# Fitting a minibinder to a cupin's strands and loops

This site posed a mixed chemical problem. An exposed strand offered backbone groups for hydrogen bonding, while the adjoining surface interspersed greasy side chains with threonines, histidines and charges. A binder had to cover the former kind of side chain without stranding the polar groups away from water. The target was a cupin type-2 domain-containing protein from Solirubrobacterales, and the binder was a 69-residue minibinder. All structures and outcomes here were computed, and none was confirmed by experiment.

Target sequence: MHDLWLPGGVRTEIRLTGEDTAGAFTLLVDEAPPGWELPPHRHLVESETIHVTGGTMWLALGGEDERMEVPAGSTVHLPPGLLHAGGTAGDEPLERVVIFSPAGIEEFFAAIGQESQDAQIDGPELLRLAGEYGWEFS

Starting binder: MKYVFIVMRGGEIKRIEFEDADEPTLILEILLIAGIDIKEVMERSERFRELYSKYVEIREDGSVIIRER

Co-folded model of the target and the binder:
Amino acid sequence: MHDLWLPGGVRTEIRLTGEDTAGAFTLLVDEAPPGWELPPHRHLVESETIHVTGGTMWLALGGEDERMEVPAGSTVHLPPGLLHAGGTAGDEPLERVVIFSPAGIEEFFAAIGQESQDAQIDGPELLRLAGEYGWEFS
Amino acid sequence: MKYVFIVMRGGEIKRIEFEDADEPTLILEILLIAGIDIKEVMERSERFRELYSKYVEIREDGSVIIRER
């Protein structure tokens, strides 16, 4: 209930599900360690809105190598289909409020998430599940 | 000071500053940035109304006003 561990050591709490929002969005809070990152990907279905509450996030858009930094207090809205990569910038943990719209991503996170930080998921299985839930990696 | 980055099609970024706000008000502002129809969620979800109704005013013309306590 309190913690769900996603690949890369990301502690995630889903605070509002599609049931709570009539399907409109999922709201979660996460914390990622220094060095965490996701490679270029896009969400085919959902928009993603990220508000940084602690640390700094780096973000690269549209397949570009150039990174922007998103410091605490800042919000980024990523429309569906926008290619992006991101991760924790610097040595502080990255803390965020994240909204996916429409709801549904919590089912993907439940499928890949673990109750223990040390648990691992098979990489090919992770990619297969990502595809089933509308994530497209480049 | 708080900032909002809005990524438009093609990666264009706009910066908007917020004052500090309590958590419910901040969440509602983020929902507006996300394009969420707050009025519709209020109409269809008792749970959402329980959490946020006192921070939301819906005008007769359908517009949504977020009010700090």

Initially, the binder's first strand paired with the target backbone at Thr75 and His77. Its first helix lay across target Phe25, His51 and Ile99, and later segments met the target around Asp20. Each variant was made from the best design so far, called the template.

## 1. Ser45Gln and Phe48Gln

Binder Ser45, in a loop, hydrogen-bonded to the backbone of target Asp20, and Phe48, in the third helix, rested against target Phe25. Once both became glutamine, the design was predicted to bind far more weakly, and it could not be placed reliably on the target. Losing an aromatic contact or crowding a short hydrogen bond could each have been responsible.

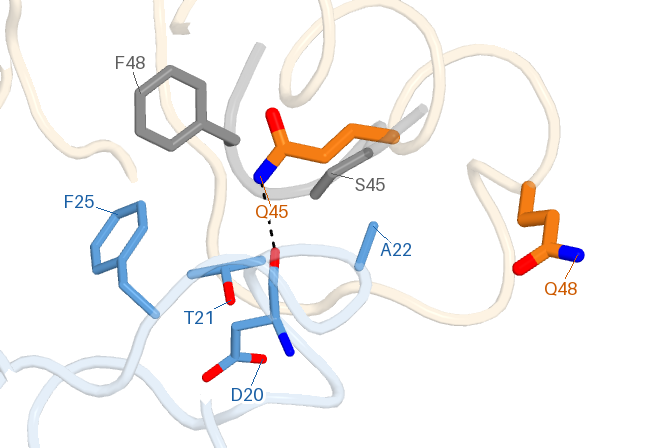
Ser45Gln and Phe48Gln near target Asp20 and Phe25, with old side chains gray, new ones orange and target residues blue. Each close-up shows one of several predicted models, with close polar atoms joined by dashes; some don't hold up in repeat predictions, and the text doesn't count them.

## 2. Ile30Met

Ile30, in the binder's first helix, touched target His51 and Ile99. Ile30Met was evaluated alone, and the result was a tighter predicted binder, which became the template. Methionine kept both partners and also reached target Thr49, Ile50 and Val97, while several contacts elsewhere shifted. Probably a side chain that does not branch next to the backbone settled more easily against these strands.

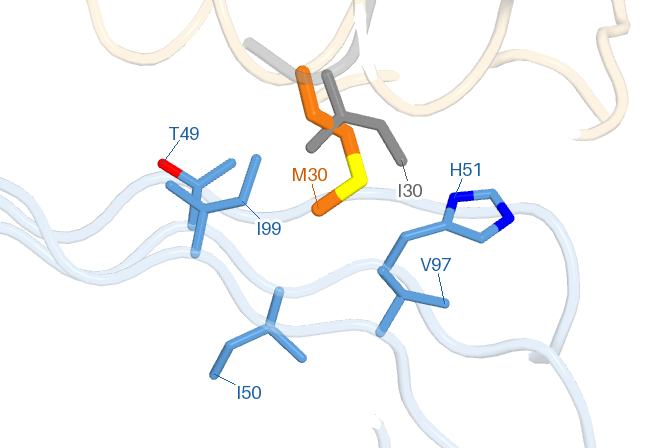
Ile30Met among target Thr49, Ile50, His51, Val97 and Ile99.

## 3. Ile33Met and Val41Lys

Binder Ile33, in the first helix, leaned on target His77, and Val41, in the second, on target Thr21. The Ile33Met, Val41Lys form was modelled to grip far less tightly. No dependable bound arrangement emerged. Putting a long, charged lysine into a small contact may have been costly, although its effect was not separated from the methionine's.

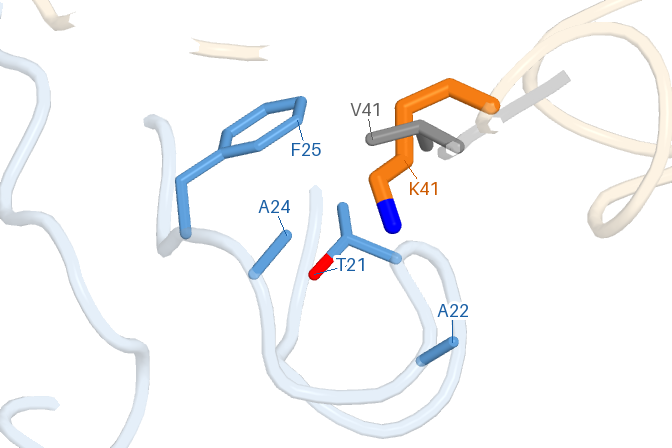
Val41Lys near target Thr21, Ala22, Ala24 and Phe25.

## 4. Arg44Phe and Ser45Gln

Arg44, in the binder's second helix, contacted target Ala22, while Ser45 bonded to target Asp20 and touched Thr21. The computed affinity of the Arg44Phe, Ser45Gln variant was far lower than the template's. Phenylalanine found no stable partner, and glutamine moved the hydrogen bond to the backbone of target Glu19. Both variants containing Ser45Gln had fared badly, suggesting that this loop needed a small residue, though neither isolated the change.

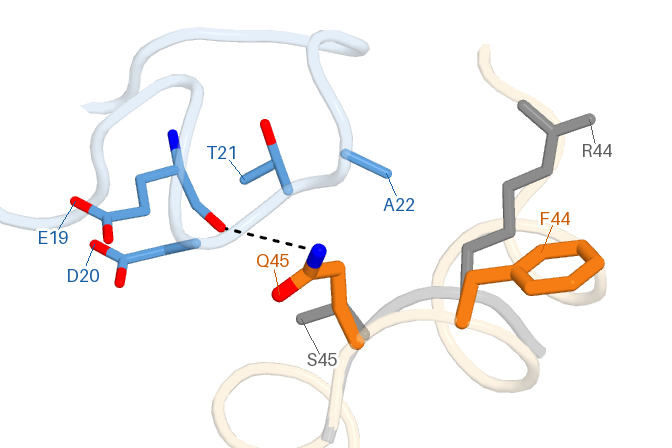
Arg44Phe and Ser45Gln beside target Glu19, Asp20, Thr21 and Ala22.

## 5. Met1Gln, Arg9Ile and Met30Asp

In the binder's loops, Met1 grazed target Gly73 and Arg9 had no regular partner. Met30 covered the patch around target His51. With Met1Gln, Arg9Ile and Met30Asp, the design was expected to come out about level with the template, which was retained. Neither new loop residue engaged the target. Aspartate gave up most of methionine's packing but hydrogen-bonded to target His51 and Thr75, so polar bonds may have compensated on this mixed surface.

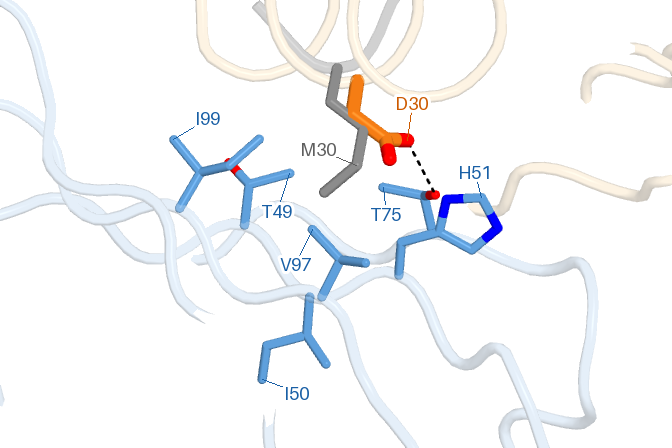
Met30Asp with target His51, Thr75, Val97 and Ile99.

## 6. Met30Leu and Ala34Ser

Binder Met30 still spanned that patch, and Ala34, one helical turn along, brushed target Thr49 and His77. Once Met30Leu and Ala34Ser were introduced, predicted binding was neither appreciably tighter nor weaker, and neither change was kept. Leucine touched target His51, Thr75, Val97 and Ile99, while serine hydrogen-bonded to Thr49. Like methionine and aspartate, leucine lacks isoleucine's early branch, which might explain why all three were accommodated.

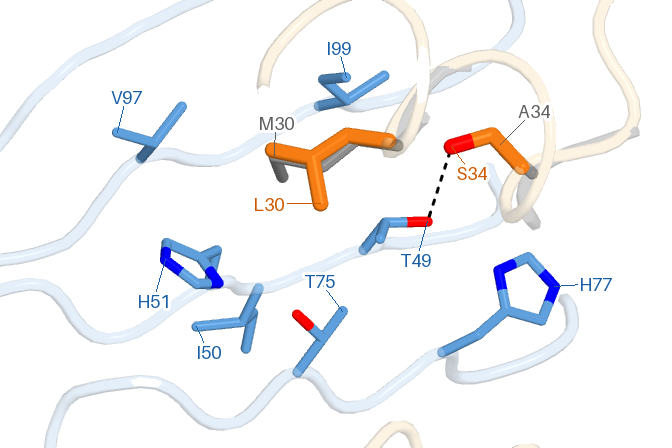
Met30Leu and Ala34Ser near target Thr49, His51, Thr75 and Ile99.

## 7. Glu23Tyr, Leu26Thr and Leu51Gln

In the binder's first helix, Glu23 formed a salt bridge with target Arg15, and Leu26 lay against target His51. Leu51, in the third helix, met target Leu16. Glu23Tyr, Leu26Thr and Leu51Gln were evaluated together and gave a looser predicted binder. Tyrosine and threonine held no lasting contacts, and glutamine only skimmed Leu16. A new salt bridge from binder Arg47 to target Asp20 apparently could not repay those losses.

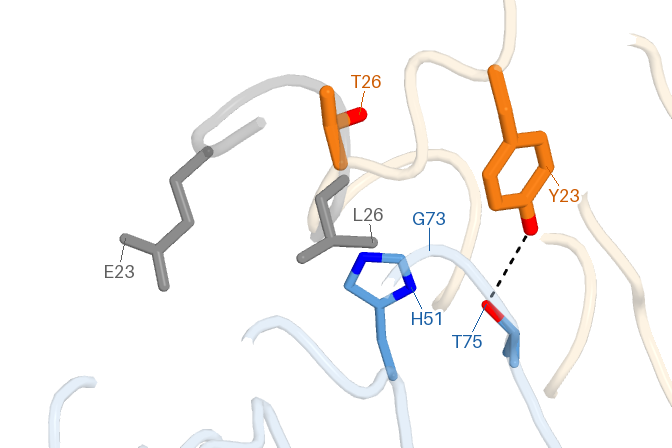
Glu23Tyr and Leu26Thr near target His51, Gly73 and Thr75, with the old binder overlaid on the new pose.

## 8. Phe5Tyr and Met8Phe

On the binder's first strand, Phe5 touched target Met68, Ser74 and Val76, and Met8 lightly met target Pro79 and Leu82. The Phe5Tyr, Met8Phe form was predicted to grip more tightly and became the template. Tyrosine retained Met68, Val76 and the backbone pairing, while Phe8 remained peripheral. Binder Lys2 regained contact with target Gly73, and binder Tyr3 gained a backbone hydrogen bond to target Ser74, so the strand may have been better seated.

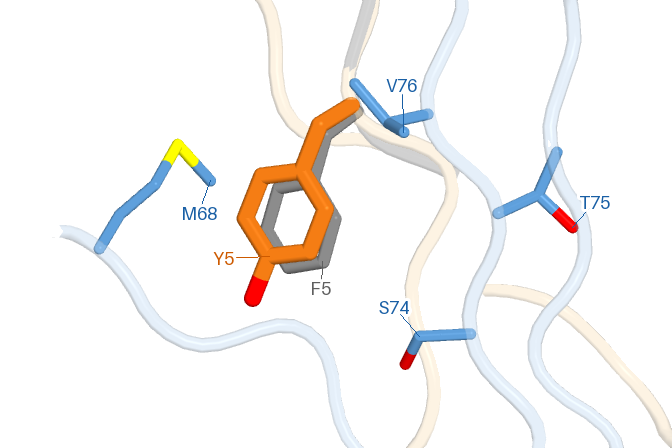
Phe5Tyr beside target Met68, Ser74, Thr75 and Val76.

## 9. Glu29Val

Glu29, in the binder's first helix, had no consistent contact with the target. The Glu29Val variant's modelled affinity was lower than the template's. Valine had no partner either, so contacts did not explain the loss. Its poorer suitability for helices was one possible cause.

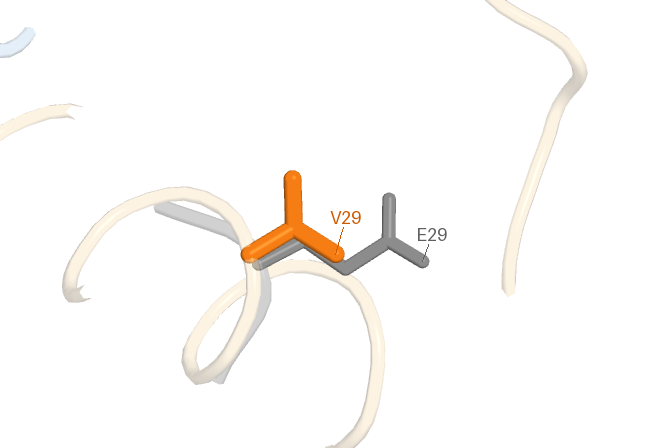
Glu29Val, with no target residue close enough to be drawn.

## 10. Ile33Val and Ile36Val

Binder Ile33 now touched target Thr49 and His77, and Ile36, in the following loop, touched target Phe25 and Ser101. Shortened by Ile33Val and Ile36Val, the design was expected to finish roughly level with the template, and it was not adopted. The valines kept only His77 and Phe25, respectively, suggesting that reaching those rings was sufficient.

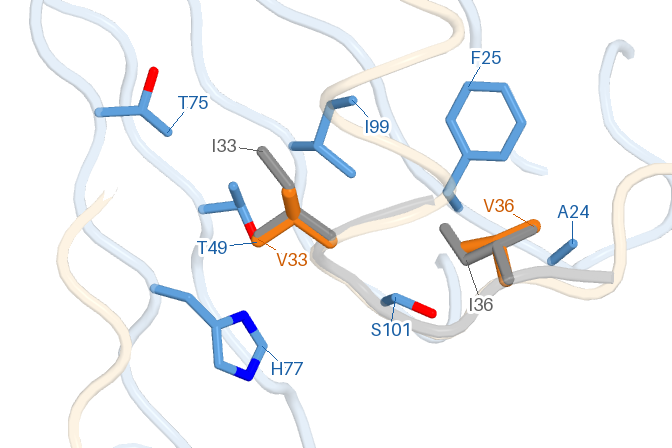
Ile33Val and Ile36Val near target Phe25, Thr49, His77 and Ser101.

## 11. Val4Arg and Tyr5Phe

In the binder's pairing strand, Val4 grazed target Thr75, and Tyr5 rested on target Met68 and Val76. Once Val4Arg and Tyr5Phe were introduced, predicted binding weakened. Arginine made backbone bonds to target Gly73 and Thr75, phenylalanine touched only Thr75, and binder Ile6 took over the Met68 contact. The strand seemed to have slipped into a less favorable alignment.

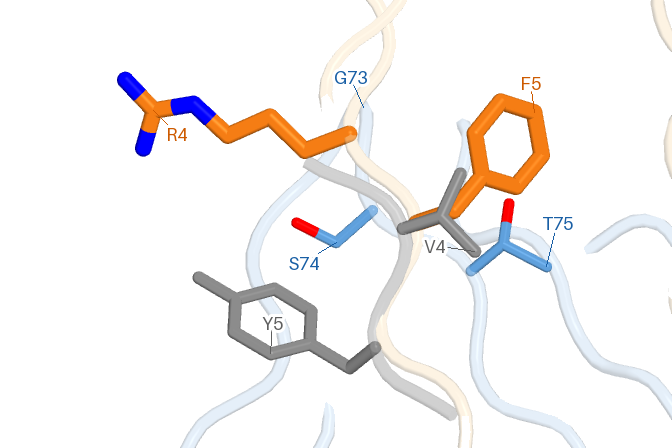
Val4Arg and Tyr5Phe along target Gly73, Ser74 and Thr75, with the old binder overlaid on the new pose.

## 12. Tyr5Phe, Ile33Val and Ile38Leu

Binder Tyr5 paired with the target strand, Ile33 met target Thr49 and His77, and Ile38, in the second helix, lacked a steady partner. Evaluating Tyr5Phe, Ile33Val and Ile38Leu gave a looser predicted binder than the template. Valine kept His77 and leucine stayed unengaged, but phenylalanine lost the backbone bonds and merely brushed target Thr75 and Val76. Loosened strand pairing was the likeliest cause.

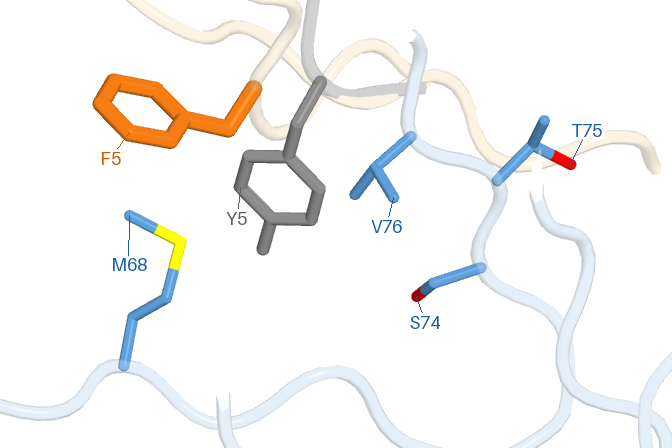
Tyr5Phe near target Met68, Ser74, Thr75 and Val76.

## 13. Phe18Ile, Ile36Val and Glu40Arg

In the binder's loops, Phe18 skimmed target His51 and Gly73, and Ile36 contacted target Phe25 and Ser101. Glu40, in the second helix, had no stable contact. The Phe18Ile, Ile36Val, Glu40Arg form was computed to grip more tightly and became the template. Isoleucine just grazed Gly73, valine kept Phe25, and arginine found no partner. These contacts did not account for the gain, and no single change could be credited.

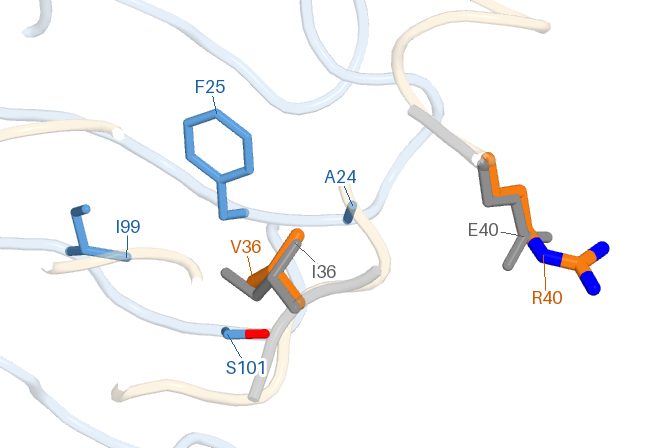
Ile36Val and Glu40Arg with target Ala24, Phe25, Ile99 and Ser101.

## 14. Val4Arg, Ile13Val and Lys54Asp

Binder Val4 brushed target Thr75, and Ile13, in the second strand, brushed target Leu61 and Met68. Lys54, in the third helix, was unengaged. With Val4Arg, Ile13Val and Lys54Asp, predicted affinity was lower. Arginine touched target Ser74, the other two held no contacts, and binder Tyr3 lost its bonds to target Ser74 and Thr75. Both variants carrying Val4Arg had disturbed this pairing, which cast suspicion on the arginine.

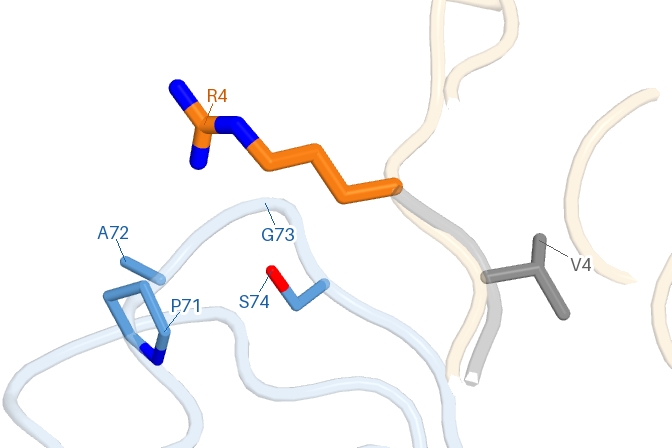
Val4Arg near target Pro71, Ala72, Gly73 and Ser74, with the old binder overlaid on the new pose.

## 15. Ile16Phe

Ile16, in the binder's second strand, made no persistent target contact. Ile16Phe was expected to come out about even with the template, and it was not kept. The ring also stayed clear of the target, presumably in a spot with room for it.

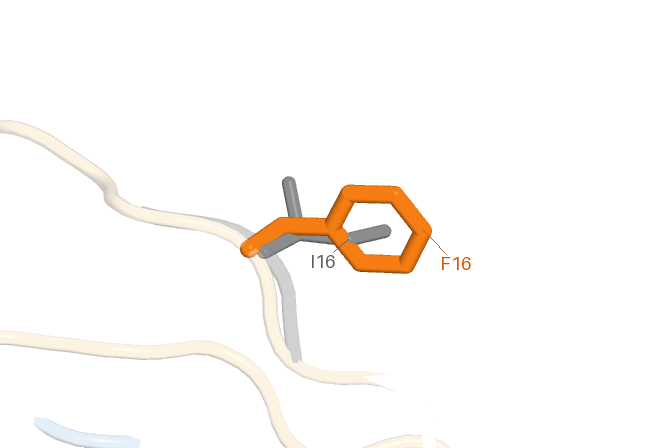
Ile16Phe, with no target residue near enough to be shown.

## 16. Tyr5Phe

Binder Tyr5 still lay on target Met68 and Val76, its backbone bonded to Thr75 and His77. Once Tyr5Phe was introduced alone, the design became a weaker predicted binder. Phenylalanine kept all those contacts, so they offered no explanation. The comparison did isolate a benefit from the hydroxyl, which perhaps suited a partly exposed position or steadied the strand.

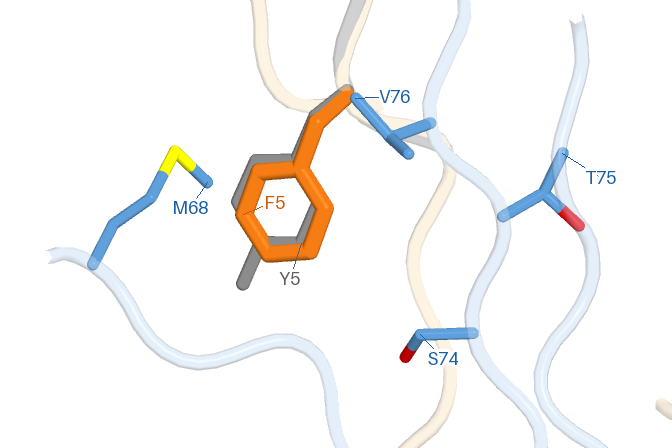
Tyr5Phe against target Met68, Ser74, Thr75 and Val76.

## What the target wanted

Variant 13 was the best design, carrying Phe5Tyr, Met8Phe, Phe18Ile, Ile30Met, Ile36Val and Glu40Arg. Its interface was modelled with confidence, and its predicted binding was far better than the starting binder's.

Final binder: MKYVYIVFRGGEIKRIEIEDADEPTLILEMLLIAGVDIKRVMERSERFRELYSKYVEIREDGSVIIRER

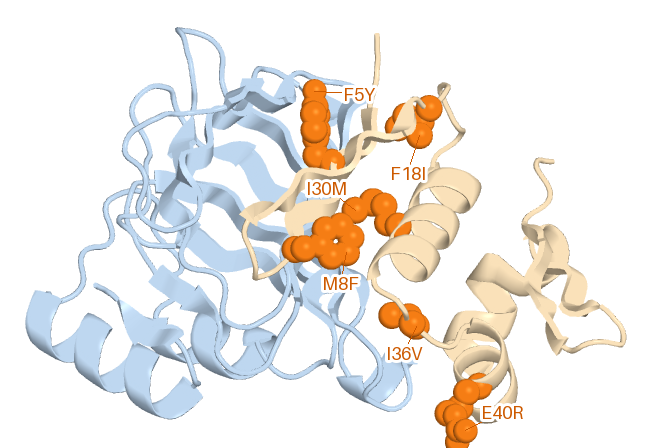
The final complex, with the target pale blue, the binder pale orange and side chains that differ from the start as orange spheres.

The predictions favored a binder strand paired with target Thr75 and His77 through positions 3, 5 and 7, with tyrosine preferred over phenylalanine at 5. At binder position 30, methionine beat isoleucine over target His51 and Ile99, while leucine or hydrogen-bonding aspartate held level alongside other changes. Modest hydrophobic residues sufficed at 33 and 36.

The favored designs also kept binder Leu31 and Phe48 on target Phe25, binder Glu23 opposite target Arg15, leucines at 26 and 51, valine at 41, and a small hydrogen-bonding serine at 45. The predictions disfavored valine at 29, although it lay outside the interface. They also argued against arginine at 4 and, most strongly, lysine at 41 or glutamine at 45 or 48, though these were seen only with other changes that could have shared the blame.